Mutating a minibinder against a Bacillales thioredoxin domain-containing protein

The target is a thioredoxin domain-containing protein from Bacillales.

Target sequence: MNENTFLALGRIHRREALFFSTPLCGTCRVAERLLEAAASIGGTVPVSKININFAPKLREKWQIRSVPALVILENGQPVETVYAMQSAAALFMRLKKPGIEA

Starting minibinder sequence: QSEREQQLRLLRAAFVVLGGNPRIEREIERLERDPNASLREMERLFMEIMDAIDQQMEREYSGENPNREALYNERYLLRFLRRRFRRVRRRRRQ

The two are predicted to dock like this:
């Protein structure tokens, strides 16, 4: 996703996430696999992928310090930024829709 | 969308939680290539993966003061995976 498209269209999801990465980033590839696993389980909010090299406005606005980074949005506003992306279970808990129980 | 596709997605998700096993990965790949793979084969492999994760958790969190948040998250995920896999089975249609 292009950051200008994100900024221009406005976000209609009550809760969603943006995953910031770069090409040729091994830890980003690991994080992406964990996110895909979480999404495959179901009951998670939408996740969009953004190349941070092409997102200077969002990087500055949200003060993203490094990649991989997962930014949780509520009504288009960041409420949490997650940098520790090594556990599928931890990521699932961050991404699950409210009110979903095992 | 199909039950087979949903089951394969859940198998792959469970495999990511397990964190790697060359034999299991080869079995998943075989099931992905076989359009006639049975529900029973997928269930057997899913249960094998779940058992392997349980054994990892026993080793990793066996101690007097384990990381309680991490253990809670892992247990939650496993219960949710088992529940989702059972729901796919029960939603069989003619």

All structures and binding outcomes here are computed predictions, and none has been measured.

The first trial introduces N73T, and the variant is predicted to perform far worse than the starting design. Binder Asn73, in helix 4, rests against target Ala89 and Met93, but with threonine there no reliable complex emerges. Threonine branches close to the backbone, which may suit neither the helix nor this contact. The starting design remains the template, the best design so far and the one on which the next mutation is made.

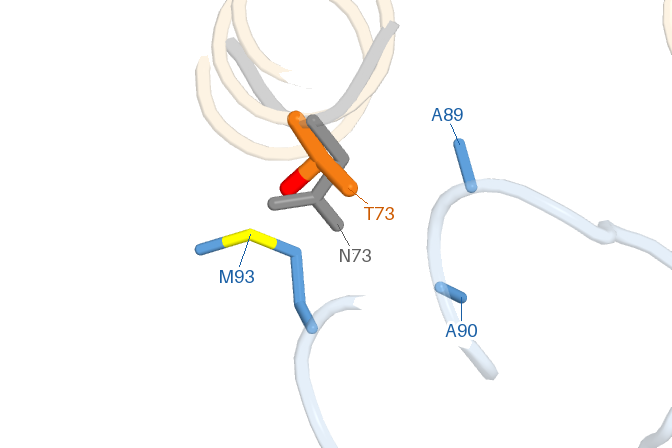
The N73T site, with the old side chain in gray, the new one in orange, and target Ala89, Ala90 and Met93 in blue. Dashes in these pictures mark polar contacts in a single prediction; some don't hold up in repeat predictions, and the text doesn't count them.

With Y76R, the modelled interaction is much weaker than the template's. Binder Tyr76 lies against target Phe92, Met93, Lys96 and Ala102 and hydrogen bonds to the backbone of Ile100. The arginine variant cannot be placed with confidence, perhaps because a flexible, charged side chain is a poor substitute for a ring on this largely nonpolar patch.

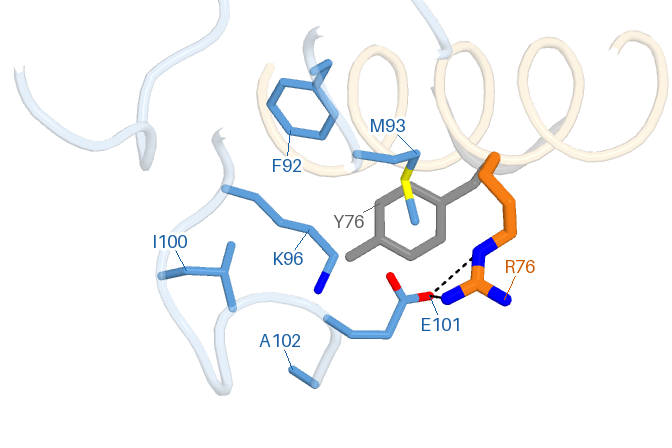
Y76R beside target Phe92, Met93, Lys96 and Ile100.

The binder bearing L77F is predicted to outperform the template. Binder Leu77, in helix 4, touches target Ile41, Ala88, Ala89 and Phe92. Phenylalanine keeps these partners and also reaches target Ala38, suggesting that the larger ring better fills the hydrophobic space between the target's helices. Nearby, binder Glu74 gains a hydrogen bond to target Ser87, while binder Tyr76 loses contact with target Ala102. This variant becomes the template.

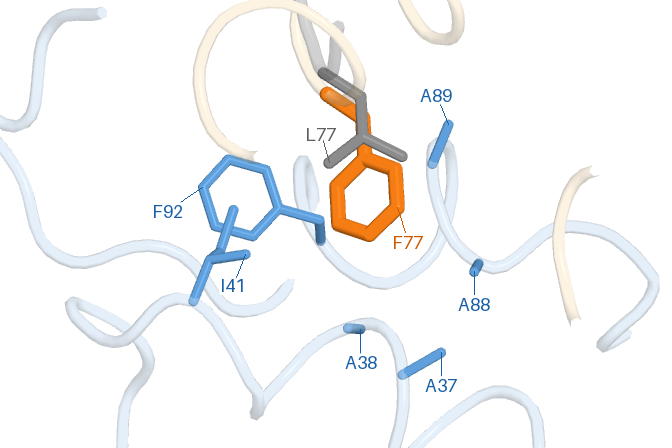
L77F among target Ala38, Ile41, Ala88, Ala89 and Phe92.

For A13N/R83V, computed binding is far lower. In the template, Ala13 of binder helix 1 sits against target Ala37, and Arg83 of binder helix 4 touches target Ala102 and hydrogen bonds to its backbone. The double mutant has no dependable bound arrangement. A larger, polar asparagine may fit poorly opposite the target's alanine, but the effects of the two mutations cannot be separated.

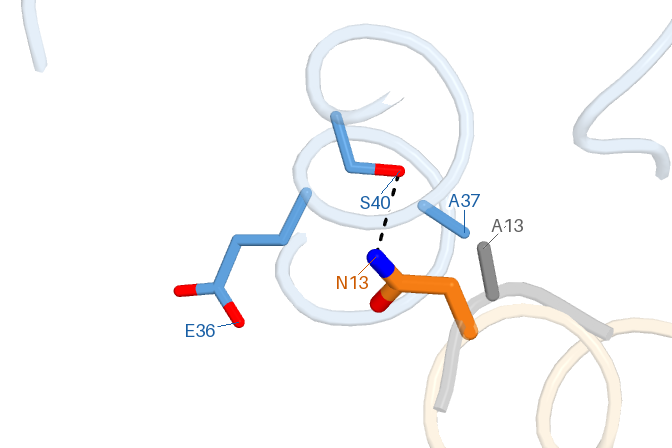
A13N opposite target Glu36, Ala37 and Ser40.

With F77R, affinity is expected to fall sharply. The binder gives up the ring that contacts target Ala38, Ile41, Ala88, Ala89 and Phe92, and its position on the target becomes uncertain. Burying a charge among nonpolar side chains is costly, which is the likely reason for the loss.

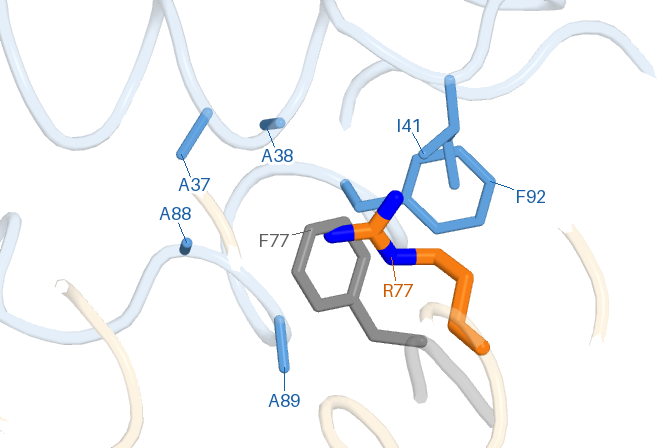
F77R laid onto the earlier design's pose, with target Ala38, Ile41, Ala89 and Phe92.

The A13G variant is predicted to perform far worse than the template. Binder Ala13 presses its methyl group against target Ala37, whereas glycine only grazes target Ala37 and Ser40. The hydrogen bond from binder Glu74 to target Ser87 also disappears. Glycine probably removes a small but useful contact, and its flexibility may loosen helix 1 as well.

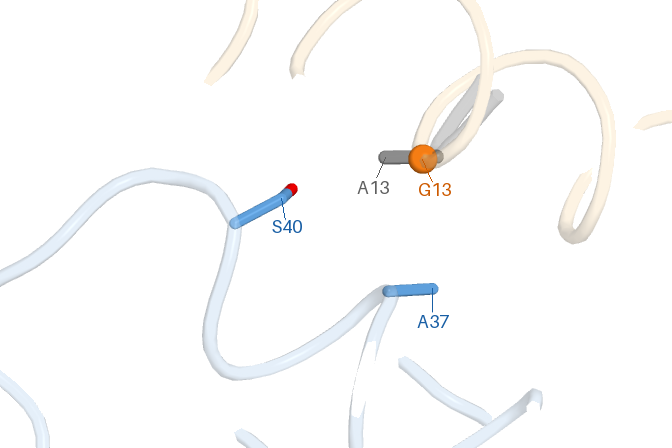
A13G facing target Ala37 and Ser40.

The modelled interaction of the F77I variant is far weaker than that of the template. No convincing complex forms once binder Phe77 is replaced. Isoleucine is also hydrophobic, but it is shorter and branches near the backbone, so it may be unable to span the surface from target Ala38 to Phe92 as the ring does.

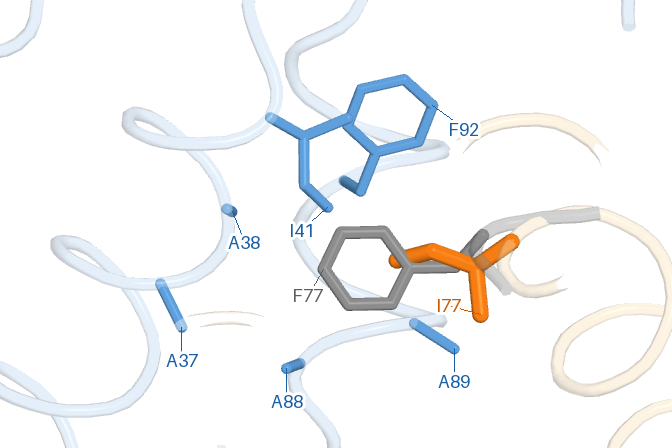
F77I among target Ala38, Ile41, Ala88, Ala89 and Phe92.

The binder bearing R9H is predicted to underperform the template by a wide margin. Binder Arg9, in helix 1, only brushes target Ser40, and histidine makes no lasting contact. Elsewhere, binder Arg83 loses its hydrogen bond to the backbone of target Ala102. These small changes do not explain so large a loss.

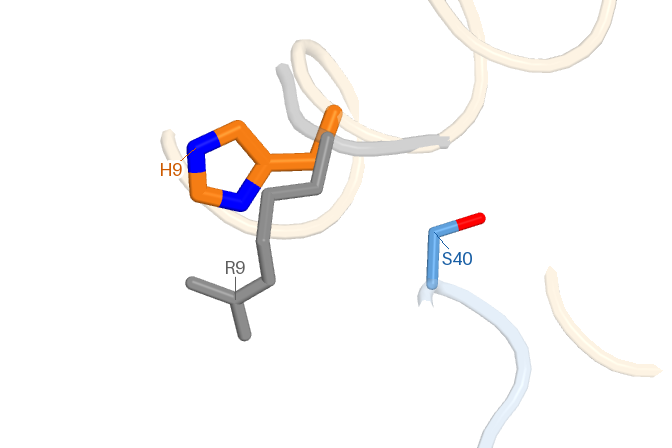
R9H near target Ser40.

For R83Y, predicted binding is about steady, and the template is kept. Binder Arg83 touches target Ala102 and bonds to its backbone, whereas tyrosine finds no consistent partner. This contact with the very end of the target chain therefore appears dispensable.

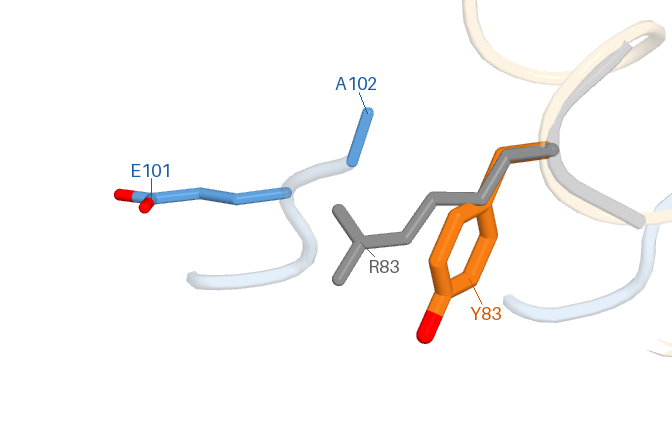
R83Y near target Glu101 and Ala102.

With V16R/Y76R, affinity is expected to drop steeply. Val16 in binder helix 1 normally meets target Leu34 and Ala37, while binder Tyr76 covers target Phe92, Met93 and Lys96. Both mutations bring charge to mostly nonpolar surfaces, and the variant has no well-defined placement. Since Y76R alone is already very damaging in the starting design, the trial says little about V16R itself.

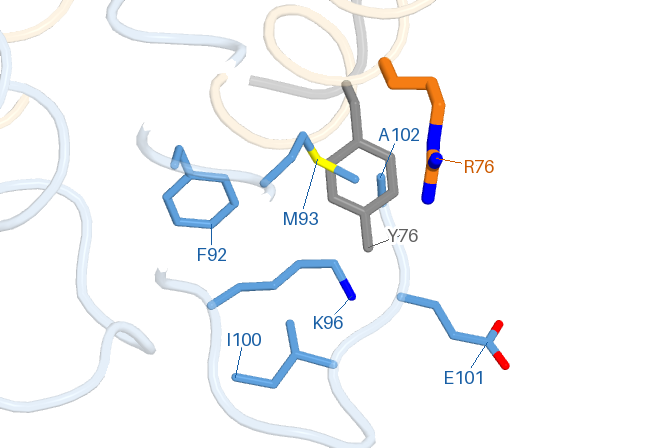
Y76R with target Phe92, Met93, Lys96 and Ile100.

The R9G/R83P variant is predicted to perform far worse than the template. It removes the binder arginines beside target Ser40 and Ala102, and no trustworthy complex results. Glycine makes a helix more flexible, and proline lacks the amide hydrogen that helical hydrogen bonding needs. Damage to either binder helix is plausible, though neither mutation is tested alone.

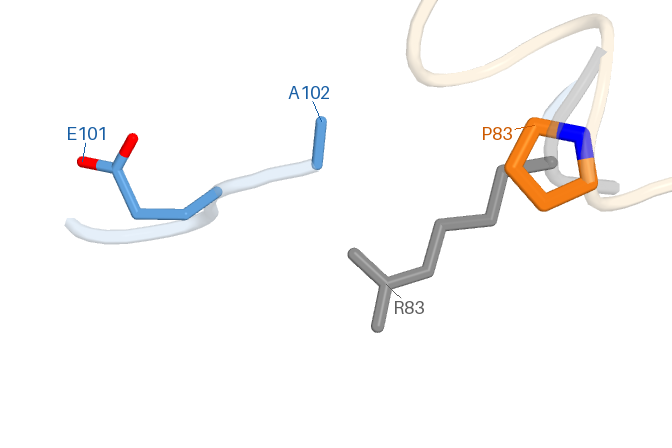
R83P near target Glu101 and Ala102.

With F80R, the modelled interaction gains strength over the template. Phe80 in binder helix 4 contacts target Ile41, Phe92, Ile100, Glu101 and Ala102. Of these, arginine retains only Ile41, but it adds a hydrogen bond to the backbone of target Gly42, in a loop. Binder Val16 now reaches target Arg33 and binder Phe77 reaches target Ala37, while binder Leu10 leaves target Ile41. Arginine probably suits this site because its hydrocarbon stem can lie on a nonpolar side chain while its tip finds an accessible backbone oxygen. The template now carries L77F/F80R.

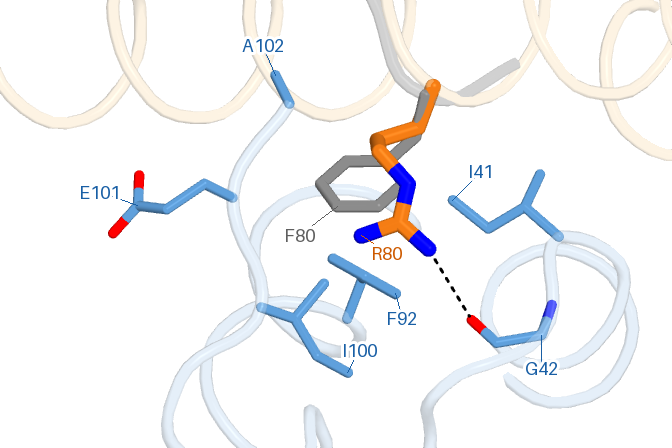
F80R with target Ile41, Gly42, Phe92 and Ile100.

The binder bearing F77P/R79L is predicted to fall far short of the template. Binder Phe77 nestles among target Ala37, Ala38, Ile41, Ala88, Ala89 and Phe92, whereas binder Arg79 merely skims target Ala102. The variant cannot be positioned reliably. Proline is the likelier cause, since it removes the ring and may distort helix 4, but a contribution from R79L cannot be excluded.

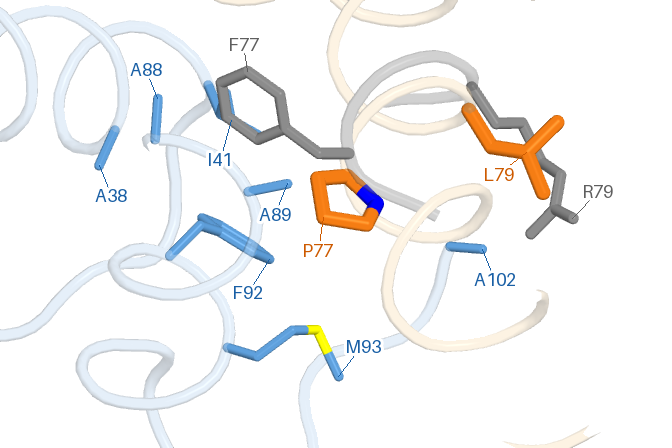
F77P/R79L with target Ala38, Ile41, Ala89, Phe92 and Ala102.

For Q1M/Y76F, computed binding is higher. Binder residue 1 has no persistent target contact as either glutamine or methionine. In this template, binder Tyr76 touches target Met93, Glu101 and Ala102 and hydrogen bonds to the Glu101 backbone. Phenylalanine gives up that bond but adds contacts with target Phe92 and Ile100. Binder Arg80 also gains those partners and a hydrogen bond to the backbone of target Ile41, while binder Val16 parts from target Arg33. Removing the hydroxyl may let the ring settle further into the nonpolar patch, although the trial does not isolate Y76F. Both mutations join the template.

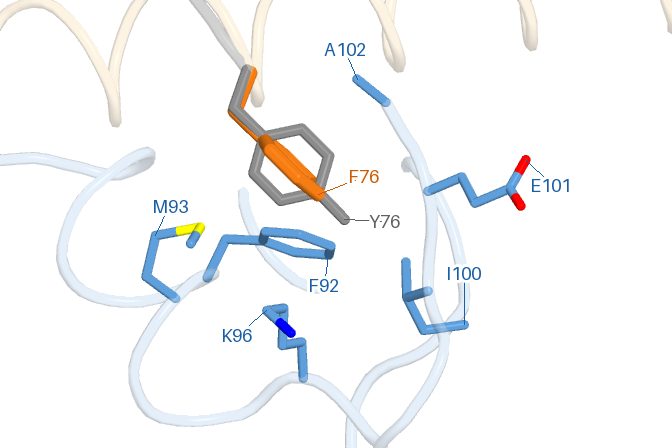
Y76F beside target Phe92, Met93, Ile100, Glu101 and Ala102.

With E74L, affinity is expected to stay about the same, so the mutation is not adopted. Leucine keeps the contact that binder Glu74 makes with target Ala89 but cannot hydrogen bond to Ser87, and binder Phe77 loses touch with target Ala88. Neither lost interaction seems essential.

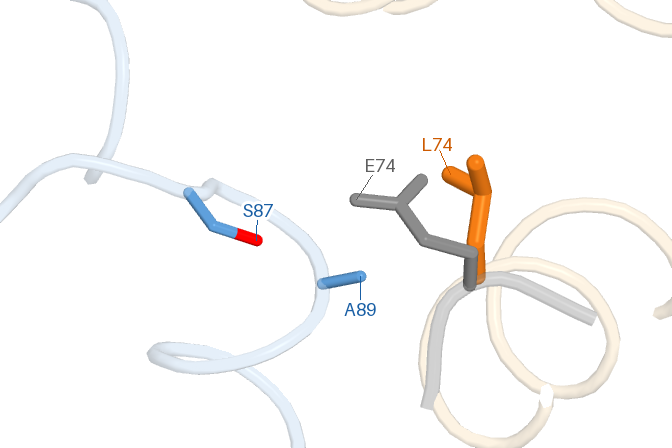
E74L next to target Ser87 and Ala89.

Tried again on the current template, F77I is predicted to perform worse. This time the complex can be inspected: binder Ile77 holds target Ile41, Ala89 and Phe92 but misses Ala37, Ala38 and Ala88. The binder also loses the contacts of its Leu10 with target Ser40 and its Phe76 with target Ile100, along with the bond from its Glu74 to target Ser87. A new hydrogen bond between binder Arg9 and target Ser40 does not compensate. The result supports the inference that the reach of the ring matters.

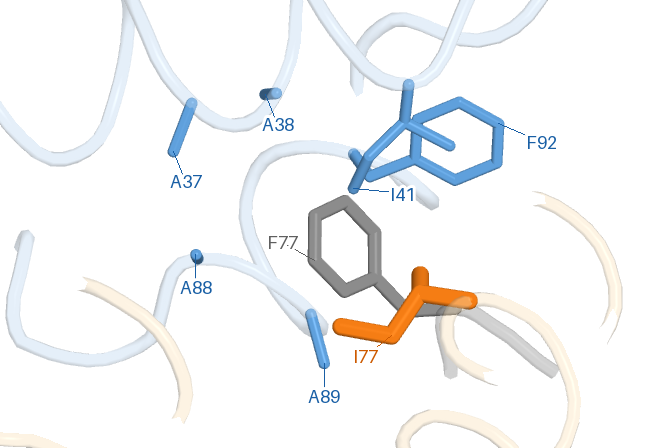
F77I with target Ala37, Ala38, Ile41, Ala88, Ala89 and Phe92.

The modelled interaction of the E74D variant roughly keeps the strength of the template, which is retained. Aspartate has the charge of binder Glu74 but is shorter, so it loses the hydrogen bond and only grazes target Ser87 and Ala89. As with leucine, this suggests that little depends on that bond.

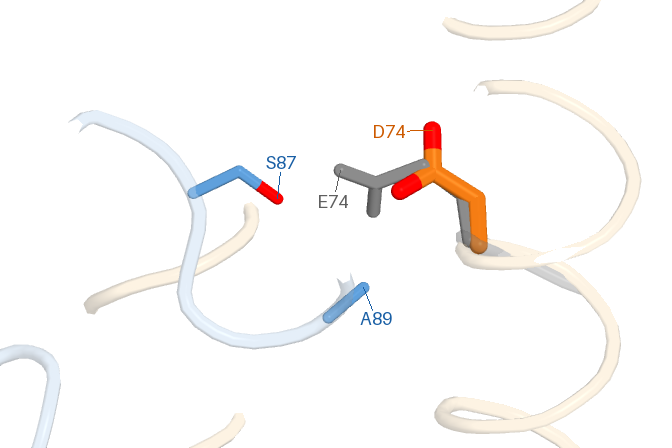
E74D next to target Ser87 and Ala89.

The binder bearing R83N is predicted to perform much like the template and does not replace it. Binder Arg83 now hydrogen bonds to the backbones of target Glu101 and Ala102. Asparagine keeps only the latter bond, and binder Phe76 slips away from target Ile100. The position again looks tolerant, possibly because it faces a mobile chain end.

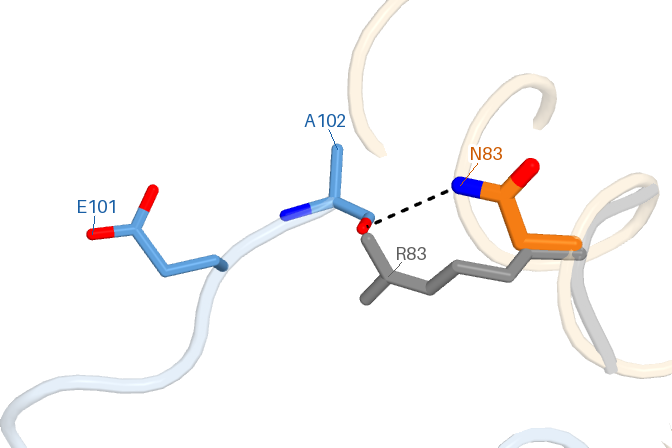
R83N near target Glu101 and Ala102.

For R9K, computed binding is about steady, and the template stays unchanged. Binder Arg9 rests against target Ser40 in this template, and lysine does the same. Set beside the histidine result, this hints that a long, positively charged side chain suits the position, although the contacts do not show why.

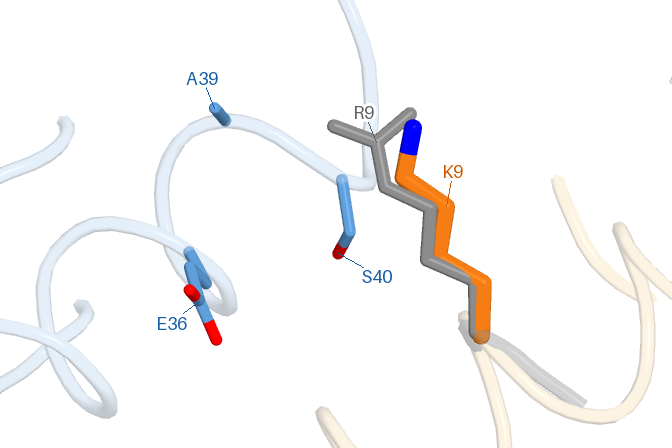
R9K near target Glu36, Ala39 and Ser40.

The best design overall carries Q1M/Y76F/L77F/F80R. It is predicted to bind far better than the starting design, and its interface is modelled with confidence.

Final sequence: MSEREQQLRLLRAAFVVLGGNPRIEREIERLERDPNASLREMERLFMEIMDAIDQQMEREYSGENPNREALYNERFFLRRLRRRFRRVRRRRRQ

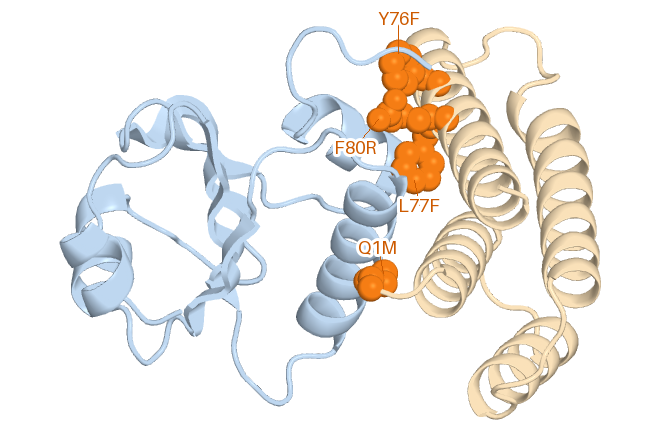
The final complex, with the target in pale blue, the binder in pale orange, and the Q1M/Y76F/L77F/F80R side chains as orange spheres.

The predictions favor a binder whose helix 4 covers the hydrophobic surface around target Ile41, Ala89, Phe92 and Met93. Binder position 77 does best with phenylalanine, which reaches further across the target's helices than leucine or isoleucine. Position 76 also favors a ring, with phenylalanine in the best design, though it is tested only alongside Q1M. At position 80, arginine is preferred to phenylalanine, apparently because it combines nonpolar contact with hydrogen bonds to the target backbone at Ile41, Gly42 and Glu101.

Around this core, the predictions support keeping binder Asn73, the small Ala13 opposite target Ala37, and arginine or lysine at binder position 9. Binder Val16 supplies a nonpolar contact but is never tested alone, while positions 74 and 83 tolerate the single substitutions tried. The changes to avoid are arginine at binder position 76 or 77, isoleucine at 77, threonine at 73, glycine at 13, histidine at 9 and, probably, proline within helix 4.